A phenylalanine stands out at this site, an aromatic ring on a helix among mostly polar neighbours, with an arginine and a proline on a loop nearby. The target is a helix-turn-helix transcriptional regulator from Actinomycetes, and a 94-residue minibinder faces it with its second and third helices.

Target sequence: MTNRGGCGDDAGRVPRRSTPTWEEFARELGHNLRRARAAKGLSQQRVANMAGLTGFTYQKYEKGESRPGQPANPQLRSLVALSQVLDVPLVELLPSTFPDATGGR

Starting binder: SSVEEILEELKKFMSEEEVENIAKDVEELMEFVEKYIKEGATLEEILKMVEQLKDFLEDEYKNHPNFPEIKERLERLIEELEKLAREIYERYNQ

Co-folded model of the target and the binder:
């Protein structure tokens, strides 16, 4: 068995994944939205109405999708409105780890 | 249209505000459907969007006292939206 074990001696140095994909980021944002809404006892439709969105669009934000296979990218105004409706600072709605959005031009 | 007829039937079981919210969701769905077809979305992707609306509406109203009657009308509504989405898809992908 090729154990390197010492194996234990190297285990603490295994790199962790440090950069999410945009898909993972959008999904985590959606989870944060859902948790904040559930904490206030509001339906998706009610939050959407208060934020100036349709229920259908808001539901997609909670799923992290804009269309199947494409991650959500809510407009900044929508995120500000949702922060106010949900009474959660925008920095707390955003996931703490950001994807690389610099895709090169 | 059959969509308008189904929305009118829904008024028997839900408030005017609730039906107006559904109508806005339907309108926005169809705008997205047309937009994404023009952007090259597949029919499978488009029909998944229609199913997402179905799932949202059923979850939103699942605890409504008249949900059995609402669910039946929502199923018919989704069938009509699928037909319309297919027609748009065929128009742009001839």
């Amino acid at each position: 068995m090729t154990n390197r074990g010492g194996c234990g001696d190297d285990a603490g140095r295994v790199p962790r994944r440090s950069t999410p994909t945009w898909e993972e980021f959008a999904r985590e944002l959606g989870h944060n939205l859902r948790r904040a809404r559930a904490a206030k006892g509001l339906s998706q439709q009610r939050v959407a109405n208060m934020a100036g969105l349709t229920g259908f669009t808001y539901q997609k934000y909670e799923k992290g999708e804009s269309r199947p296979g494409q991650p959500a990218n809510p407009q900044l105004r929508s995120l500000v409105a949702l922060s106010q409706v949900l009474d959660v600072p925008l920095v707390e709605l955003l996931p703490s780890t950001f994807p690389d959005a610099t895709g090169g031009r | 249209s059959s969509v308008e007829e189904i929305l009118e039937e829904l008024k028997k079981f839900m408030s005017e505000e609730e039906v107006e919210n559904i109508a806005k969701d339907v309108e926005e769905l169809m705008e997205f459907v047309e937009k994404y077809i023009k952007e090259g979305a597949t029919l499978e992707e488009i029909l998944k969007m229609v199913e997402q609306l179905k799932d949202f509406l059923e979850d939103e109203y699942k605890n409504h006292p008249n949900f059995p009657e609402i669910k039946e009308r929502l199923e018919r509504l989704i069938e009509e939206l699928e037909k319309l989405a297919r027609e748009i898809y065929e128009r742009y992908n001839q």

All structures and binding effects here come from computation, not measurement. Each variant is built on the reference, the best design so far, and compared with it. Substitutions are always in the binder; note that both chains have a Phe56.

## Variant 1: positions 28, 36 and 60

Lysine goes in place of Glu28, isoleucine in place of Tyr36 and tryptophan in place of Glu60. The glutamates hydrogen-bond to target Thr54, Thr57 and Ser43, and the tyrosine rests against target Arg67. Checked in silico, this looks like a large downgrade. No reliable complex emerges; lost hydrogen bonds may contribute, but the three effects cannot be separated.

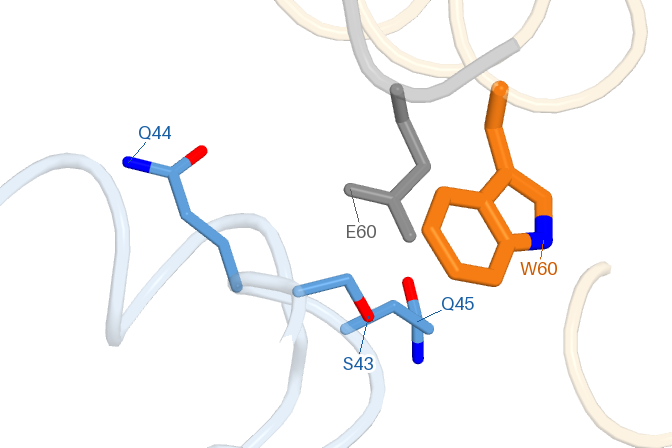
Tryptophan (orange) in place of Glu60 (gray), with target Ser43, Gln44 and Gln45 (blue). In every panel, a dashed line is a polar contact in that particular model; the discussion ignores those that don't recur across predictions.

## Variant 2: position 45

Arginine goes in place of Glu45, which only grazes target Pro68. Predicted binding is sharply reduced. The binder has no dependable placement, which so marginal a contact does not explain.

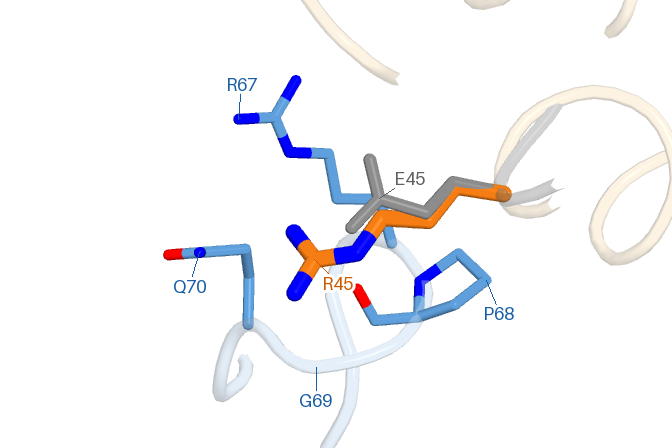
Arginine in place of Glu45, overlaid on the reference pose, with target Arg67 and Pro68.

## Variant 3: positions 36, 45 and 53

This variant has glutamine in place of Tyr36, valine in place of Glu45 and tyrosine in place of Leu53. The originals touch target Arg67, Pro68 (faintly) and Phe56, respectively. It is predicted to bind far less strongly than the reference. Without a trustworthy structure, no single cause stands out.

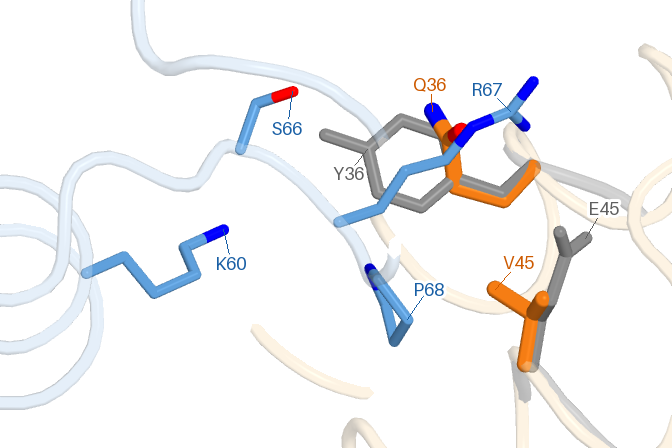
Glutamine in place of Tyr36 and valine in place of Glu45, overlaid on the reference pose, with target Arg67 and Pro68.

## Variant 4: position 25

Tryptophan goes in place of Asp25, which hydrogen-bonds to the backbone of target Gly55 and Phe56. The prediction is a much worse binder, with no settled position on the target. A bulky indole probably cannot stand in for a small hydrogen-bond acceptor so close to the backbone.

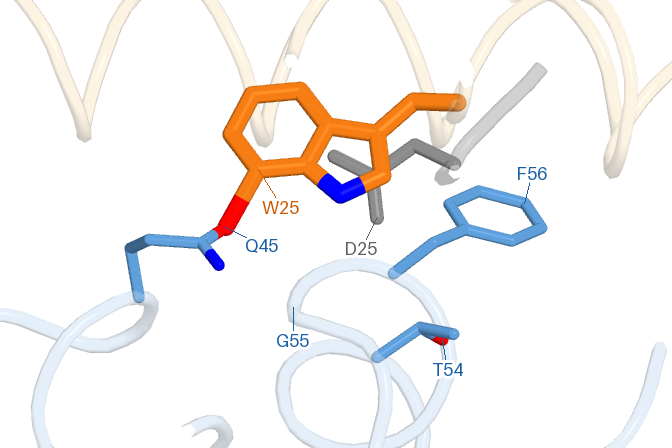
Tryptophan in place of Asp25, with target Gly55 and Phe56.

## Variant 5: positions 29, 32 and 39

Histidine goes in place of Leu29, valine in place of Phe32 and isoleucine in place of Glu39. Leu29 and Phe32 lie against target Phe56, while Glu39 forms a salt bridge with target Arg67. In silico, this looks like a major step down. No convincing complex forms; a polar histidine beside the target's ring is one possible cause, never tested alone.

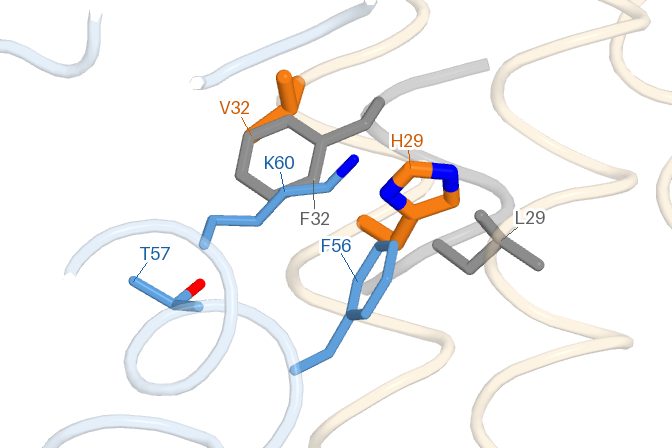
Histidine in place of Leu29 and valine in place of Phe32, with target Phe56, Thr57 and Lys60.

## Variant 6: position 36

Tryptophan goes in place of Tyr36, which leans on target Arg67. Predicted binding improves, and this becomes the reference. The indole keeps that contact, and binder Met49 now reaches target Phe56 and Arg67, although binder Glu39 loses its salt bridge. The broader ring probably gives the arginine more surface to lie against.

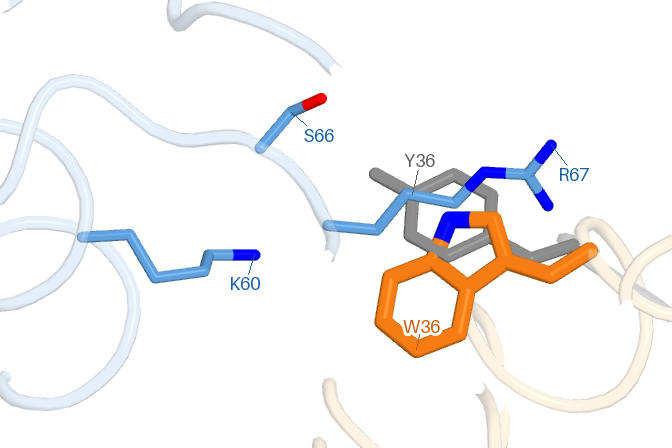
Tryptophan in place of Tyr36, with target Lys60, Ser66 and Arg67.

## Variant 7: position 49

Lysine goes in place of Met49, which nestles among target Phe56, Arg67 and Pro68. The variant is expected to bind far less strongly than the reference. It cannot be placed reliably, plausibly because a positive charge suits neither the nonpolar rings nor the arginine.

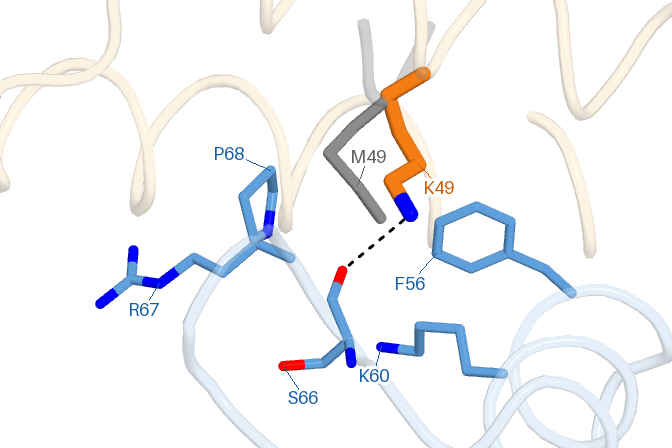
Lysine in place of Met49, with target Phe56, Arg67 and Pro68.

## Variant 8: positions 28, 41 and 56

Serine goes in place of Glu28, isoleucine in place of Ala41 and leucine in place of Phe56. Glu28 hydrogen-bonds to target Thr54 and Thr57, Ala41 brushes target Arg67 from a loop, and the phenylalanine covers target Gln44, Gly55, Phe56 and Gln59. The computed result is a much worse binder, with no clear docking arrangement. Serine may be too short to reach the threonines, though its effect is not isolated.

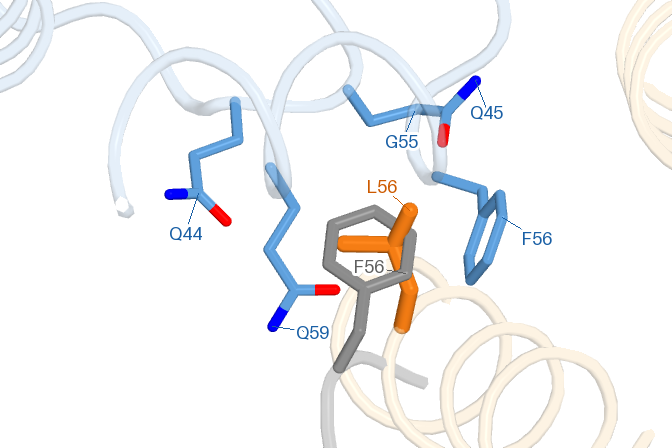
Leucine in place of binder Phe56, with target Gln44, Gly55 and Gln59.

## Variant 9: position 52

Tryptophan goes in place of Gln52, a third-helix residue hydrogen-bonded to target Glu65. Checked in silico, it looks like a large upgrade, and it joins Trp36 in the reference. The indole contacts target Lys60, Lys63, Glu65, Arg67 and Pro68, and binder Glu39 regains its salt bridge. Long charged side chains have hydrocarbon stems, and together with the proline these probably make a good seat for a large ring.

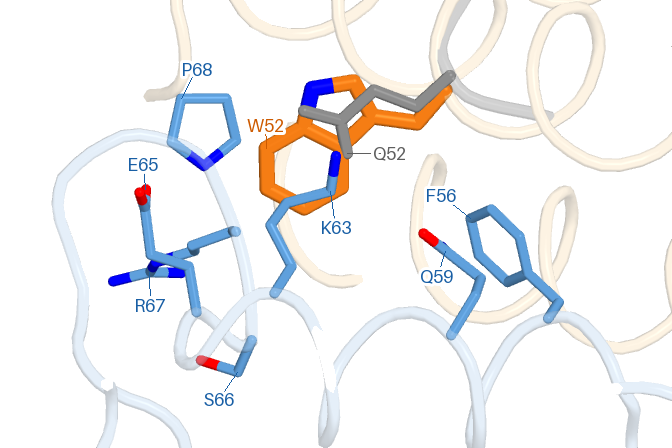
Tryptophan in place of Gln52, with target Lys63, Glu65, Arg67 and Pro68.

## Variant 10: position 56

Histidine goes in place of binder Phe56, which lies over target Gln44, Gly55 and Gln59. Modelled binding is reduced. Histidine hydrogen-bonds to that Gln44 and keeps the other contacts, and binder Trp52 adds a backbone hydrogen bond to target Gln59. These bonds apparently do not make up for a less hydrophobic ring.

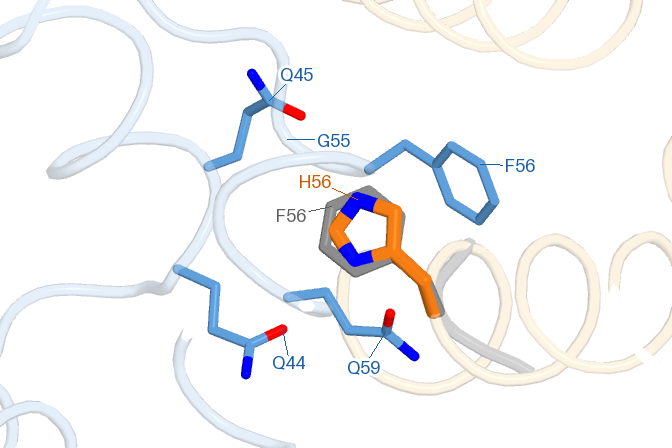
Histidine in place of binder Phe56, with target Gln44, Gly55 and Gln59.

## Variant 11: position 32

Aspartate goes in place of Phe32, which in this reference touches target Arg67. The variant is predicted to bind about as strongly as the reference and is not kept. Aspartate forms a salt bridge with target Lys60, and binder Trp52 gains the backbone bond to target Gln59, but binder Met49 leaves target Phe56. Polar gains seem to balance lost packing.

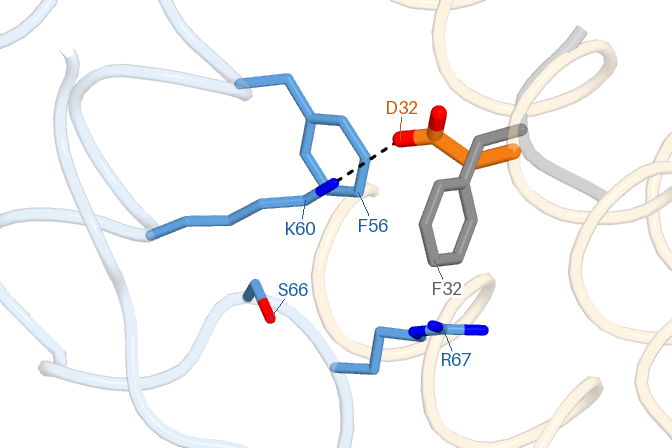
Aspartate in place of Phe32, with target Phe56, Lys60 and Arg67.

## Variant 12: positions 25, 52 and 56

Methionine goes in place of Asp25, tyrosine in place of Trp52 and glutamate in place of Phe56. On the target, the originals hold the Gly55 and Phe56 backbone, the Lys60 to Pro68 patch, and the surface around Gln59. The prediction is a much worse binder, without a credible bound structure. Lost backbone bonds and reduced nonpolar surface could both contribute.

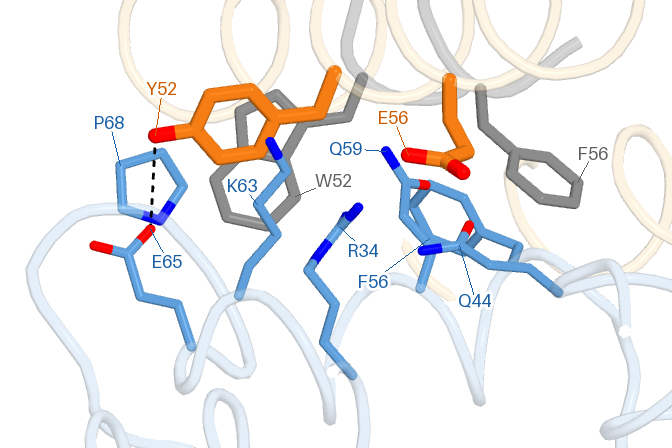
Tyrosine in place of Trp52 and glutamate in place of binder Phe56, with target Gln44, Gln59, Lys63 and Glu65.

## Variant 13: position 59

Asparagine goes in place of Asp59, which has no lasting contact with the target. In silico, this looks like a wash, and the reference stands. Asparagine finds no partner either, presumably why the charge matters little.

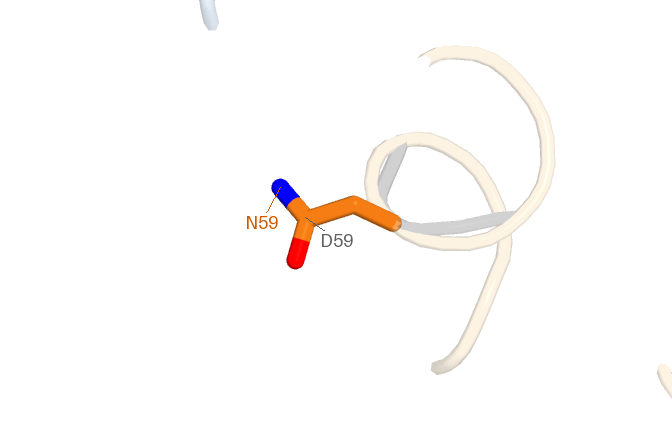
Asparagine in place of Asp59, with no target residue near enough to draw.

## Variant 14: positions 48, 52 and 56

Aspartate goes in place of Lys48, phenylalanine in place of Trp52 and isoleucine in place of Phe56. Lys48 and Trp52 share target Pro68, and binder Phe56 meets target Gln44, Gly55 and Gln59. Computed binding falls steeply. The binder's placement is uncertain, so thinner packing around the proline is only a guess.

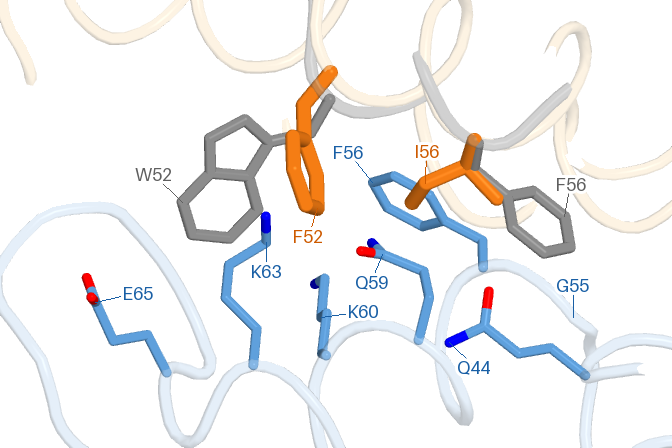
Phenylalanine in place of Trp52 and isoleucine in place of binder Phe56, overlaid on the reference pose, with target Gln44, Gln59 and Lys63.

## Variant 15: positions 17, 52 and 56

Glutamine goes in place of Glu17, phenylalanine in place of Trp52 and asparagine in place of Phe56. Glu17 skims target Asn49, Trp52 spans the target's Lys60 to Pro68 patch, and binder Phe56 covers target Gln44, Gly55 and Gln59. The variant is modelled as binding far less strongly than the reference.

Gln17 makes no steady contact. Phe52 touches target Phe56, Gln59, Lys60 and Lys63 but misses the loop, while Asn56 holds only target Gln59. Binder Trp36 also loses target Pro68, and binder Glu60 its hydrogen bonds to target Ser43 and Gln45. The smaller side chains together seem to loosen both ends of the interface.

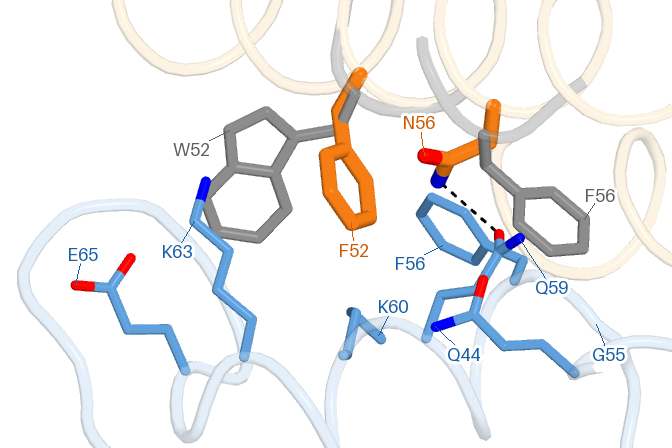
Phenylalanine in place of Trp52 and asparagine in place of binder Phe56, with target Phe56, Gln59, Lys60 and Lys63.

## Variant 16: position 39

Aspartate goes in place of Glu39, the salt-bridge partner of target Arg67. The prediction is essentially no change in binding, so glutamate stays. The shorter side chain loses the bridge, suggesting that this pairing contributes little.

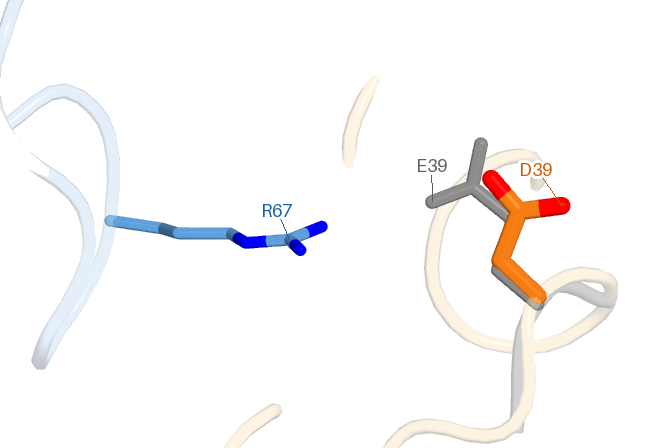
Aspartate in place of Glu39, with target Arg67.

## Variant 17: position 53

Lysine goes in place of Leu53, which presses against target Phe56. Checked in silico, it looks like a downgrade. Lysine only brushes target Gly55, Phe56 and Gln59. The binder's second helix gains some packing, but its Glu28 loses the bond to target Thr57, and binder Trp52 loses target Lys60. The target's ring probably prefers a nonpolar neighbour here.

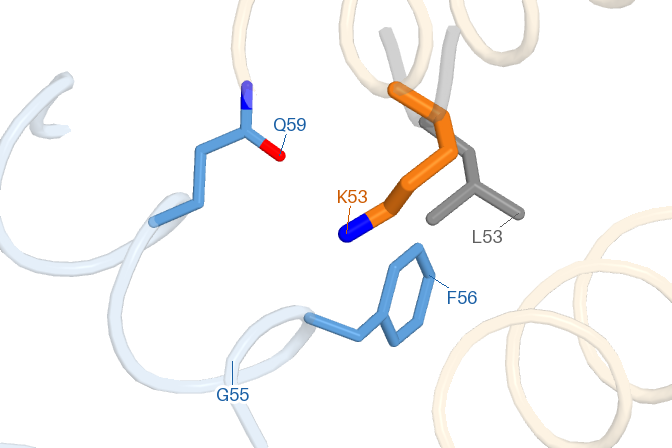
Lysine in place of Leu53, with target Gly55, Phe56 and Gln59.

## Variant 18: position 56

Leucine goes in place of binder Phe56, over target Gln44, Gly55 and Gln59, this time alone. Predicted binding is about unchanged, and phenylalanine stays. Leucine keeps those contacts, while binder Trp52 trades target Lys60 for the backbone bond to target Gln59. Nonpolar bulk seems to matter more than aromaticity, and leucine alone is unlikely to explain variant 8.

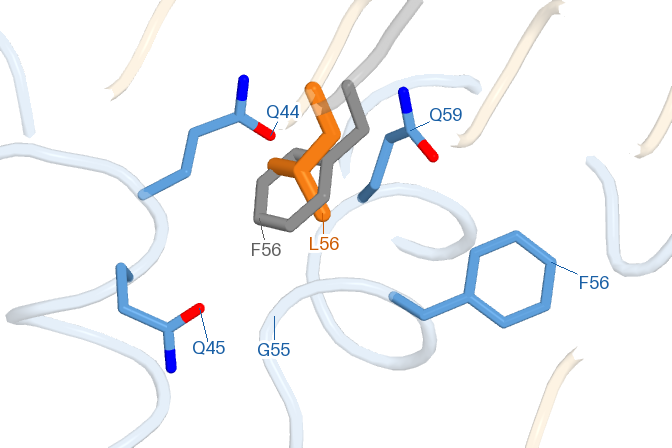
Leucine in place of binder Phe56, with target Gln44, Gly55 and Gln59.

## Variant 19: positions 25, 32 and 49

Asparagine goes in place of Asp25, aspartate in place of Phe32 and leucine in place of Met49. Asp25 bonds to the target's Gly55 and Phe56 backbone, Phe32 touches target Arg67, and Met49 meets target Phe56, Arg67 and Pro68. The prediction is a better binder, and all three are kept.

Asn25 preserves the backbone bonds and adds a hydrogen bond to target Gln45. Asp32 forms salt bridges with target Lys60 and Arg67, and Leu49 retains target Phe56 and Pro68. Binder Trp52 gains its backbone bond to target Gln59 and binder Phe56 reaches target Gln45, though binder Lys35 comes near the like-charged target Arg67. The richer polar network may explain the gain, but credit belongs to the set, since Asp32 alone makes little difference.

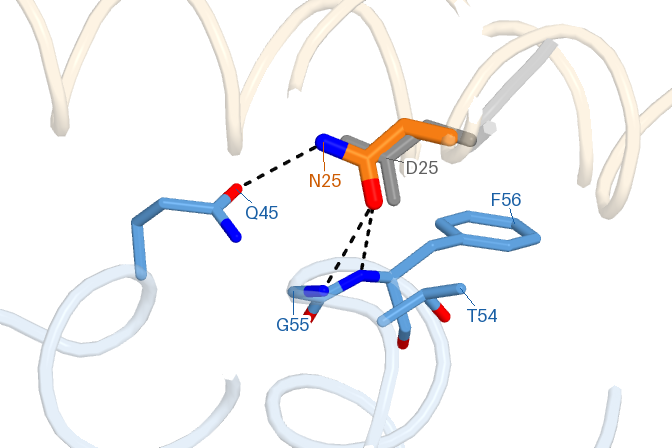
Asparagine in place of Asp25, with target Gln45, Gly55 and Phe56.

## What this target wants

Variant 19 is the best design overall and is predicted to bind far more strongly than the start. It carries Asn25, Asp32, Trp36, Leu49 and Trp52.

Final binder: SSVEEILEELKKFMSEEEVENIAKNVEELMEDVEKWIKEGATLEEILKLVEWLKDFLEDEYKNHPNFPEIKERLERLIEELEKLAREIYERYNQ

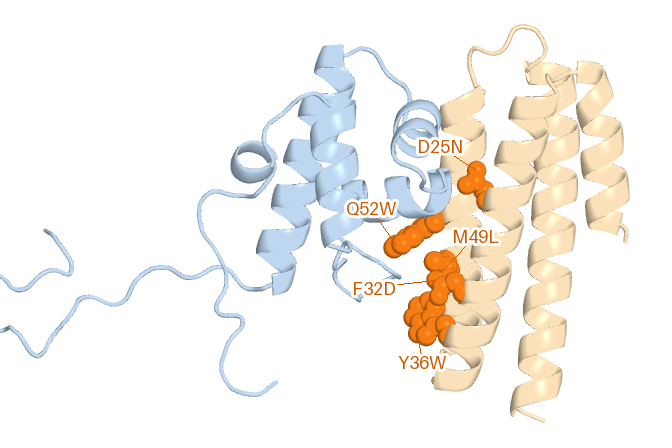
The final complex, with the target pale blue, the binder pale orange and side chains that differ from the start as orange spheres.

The predictions favor tryptophans at binder positions 36 and, above all, 52, against the target's Arg67 and Pro68 loop. They favor nonpolar side chains at 29, 49 and 53 around target Phe56, and phenylalanine or leucine at 56 over target Gly55 and the nearby glutamines. The preferred polar contacts are asparagine or aspartate at 25 for the target backbone, and glutamates at 28 and 60 for the target's threonines and Ser43, although positions 28, 29 and 60 are never tested alone. Position 32 accepts an acid facing target Lys60, while 39 and 59 tolerate conservative changes.

The predictions argue against lysine at 49 or 53, arginine at 45, tryptophan at 25 and histidine at 56, and against combinations that shrink Trp52 while also replacing binder Phe56.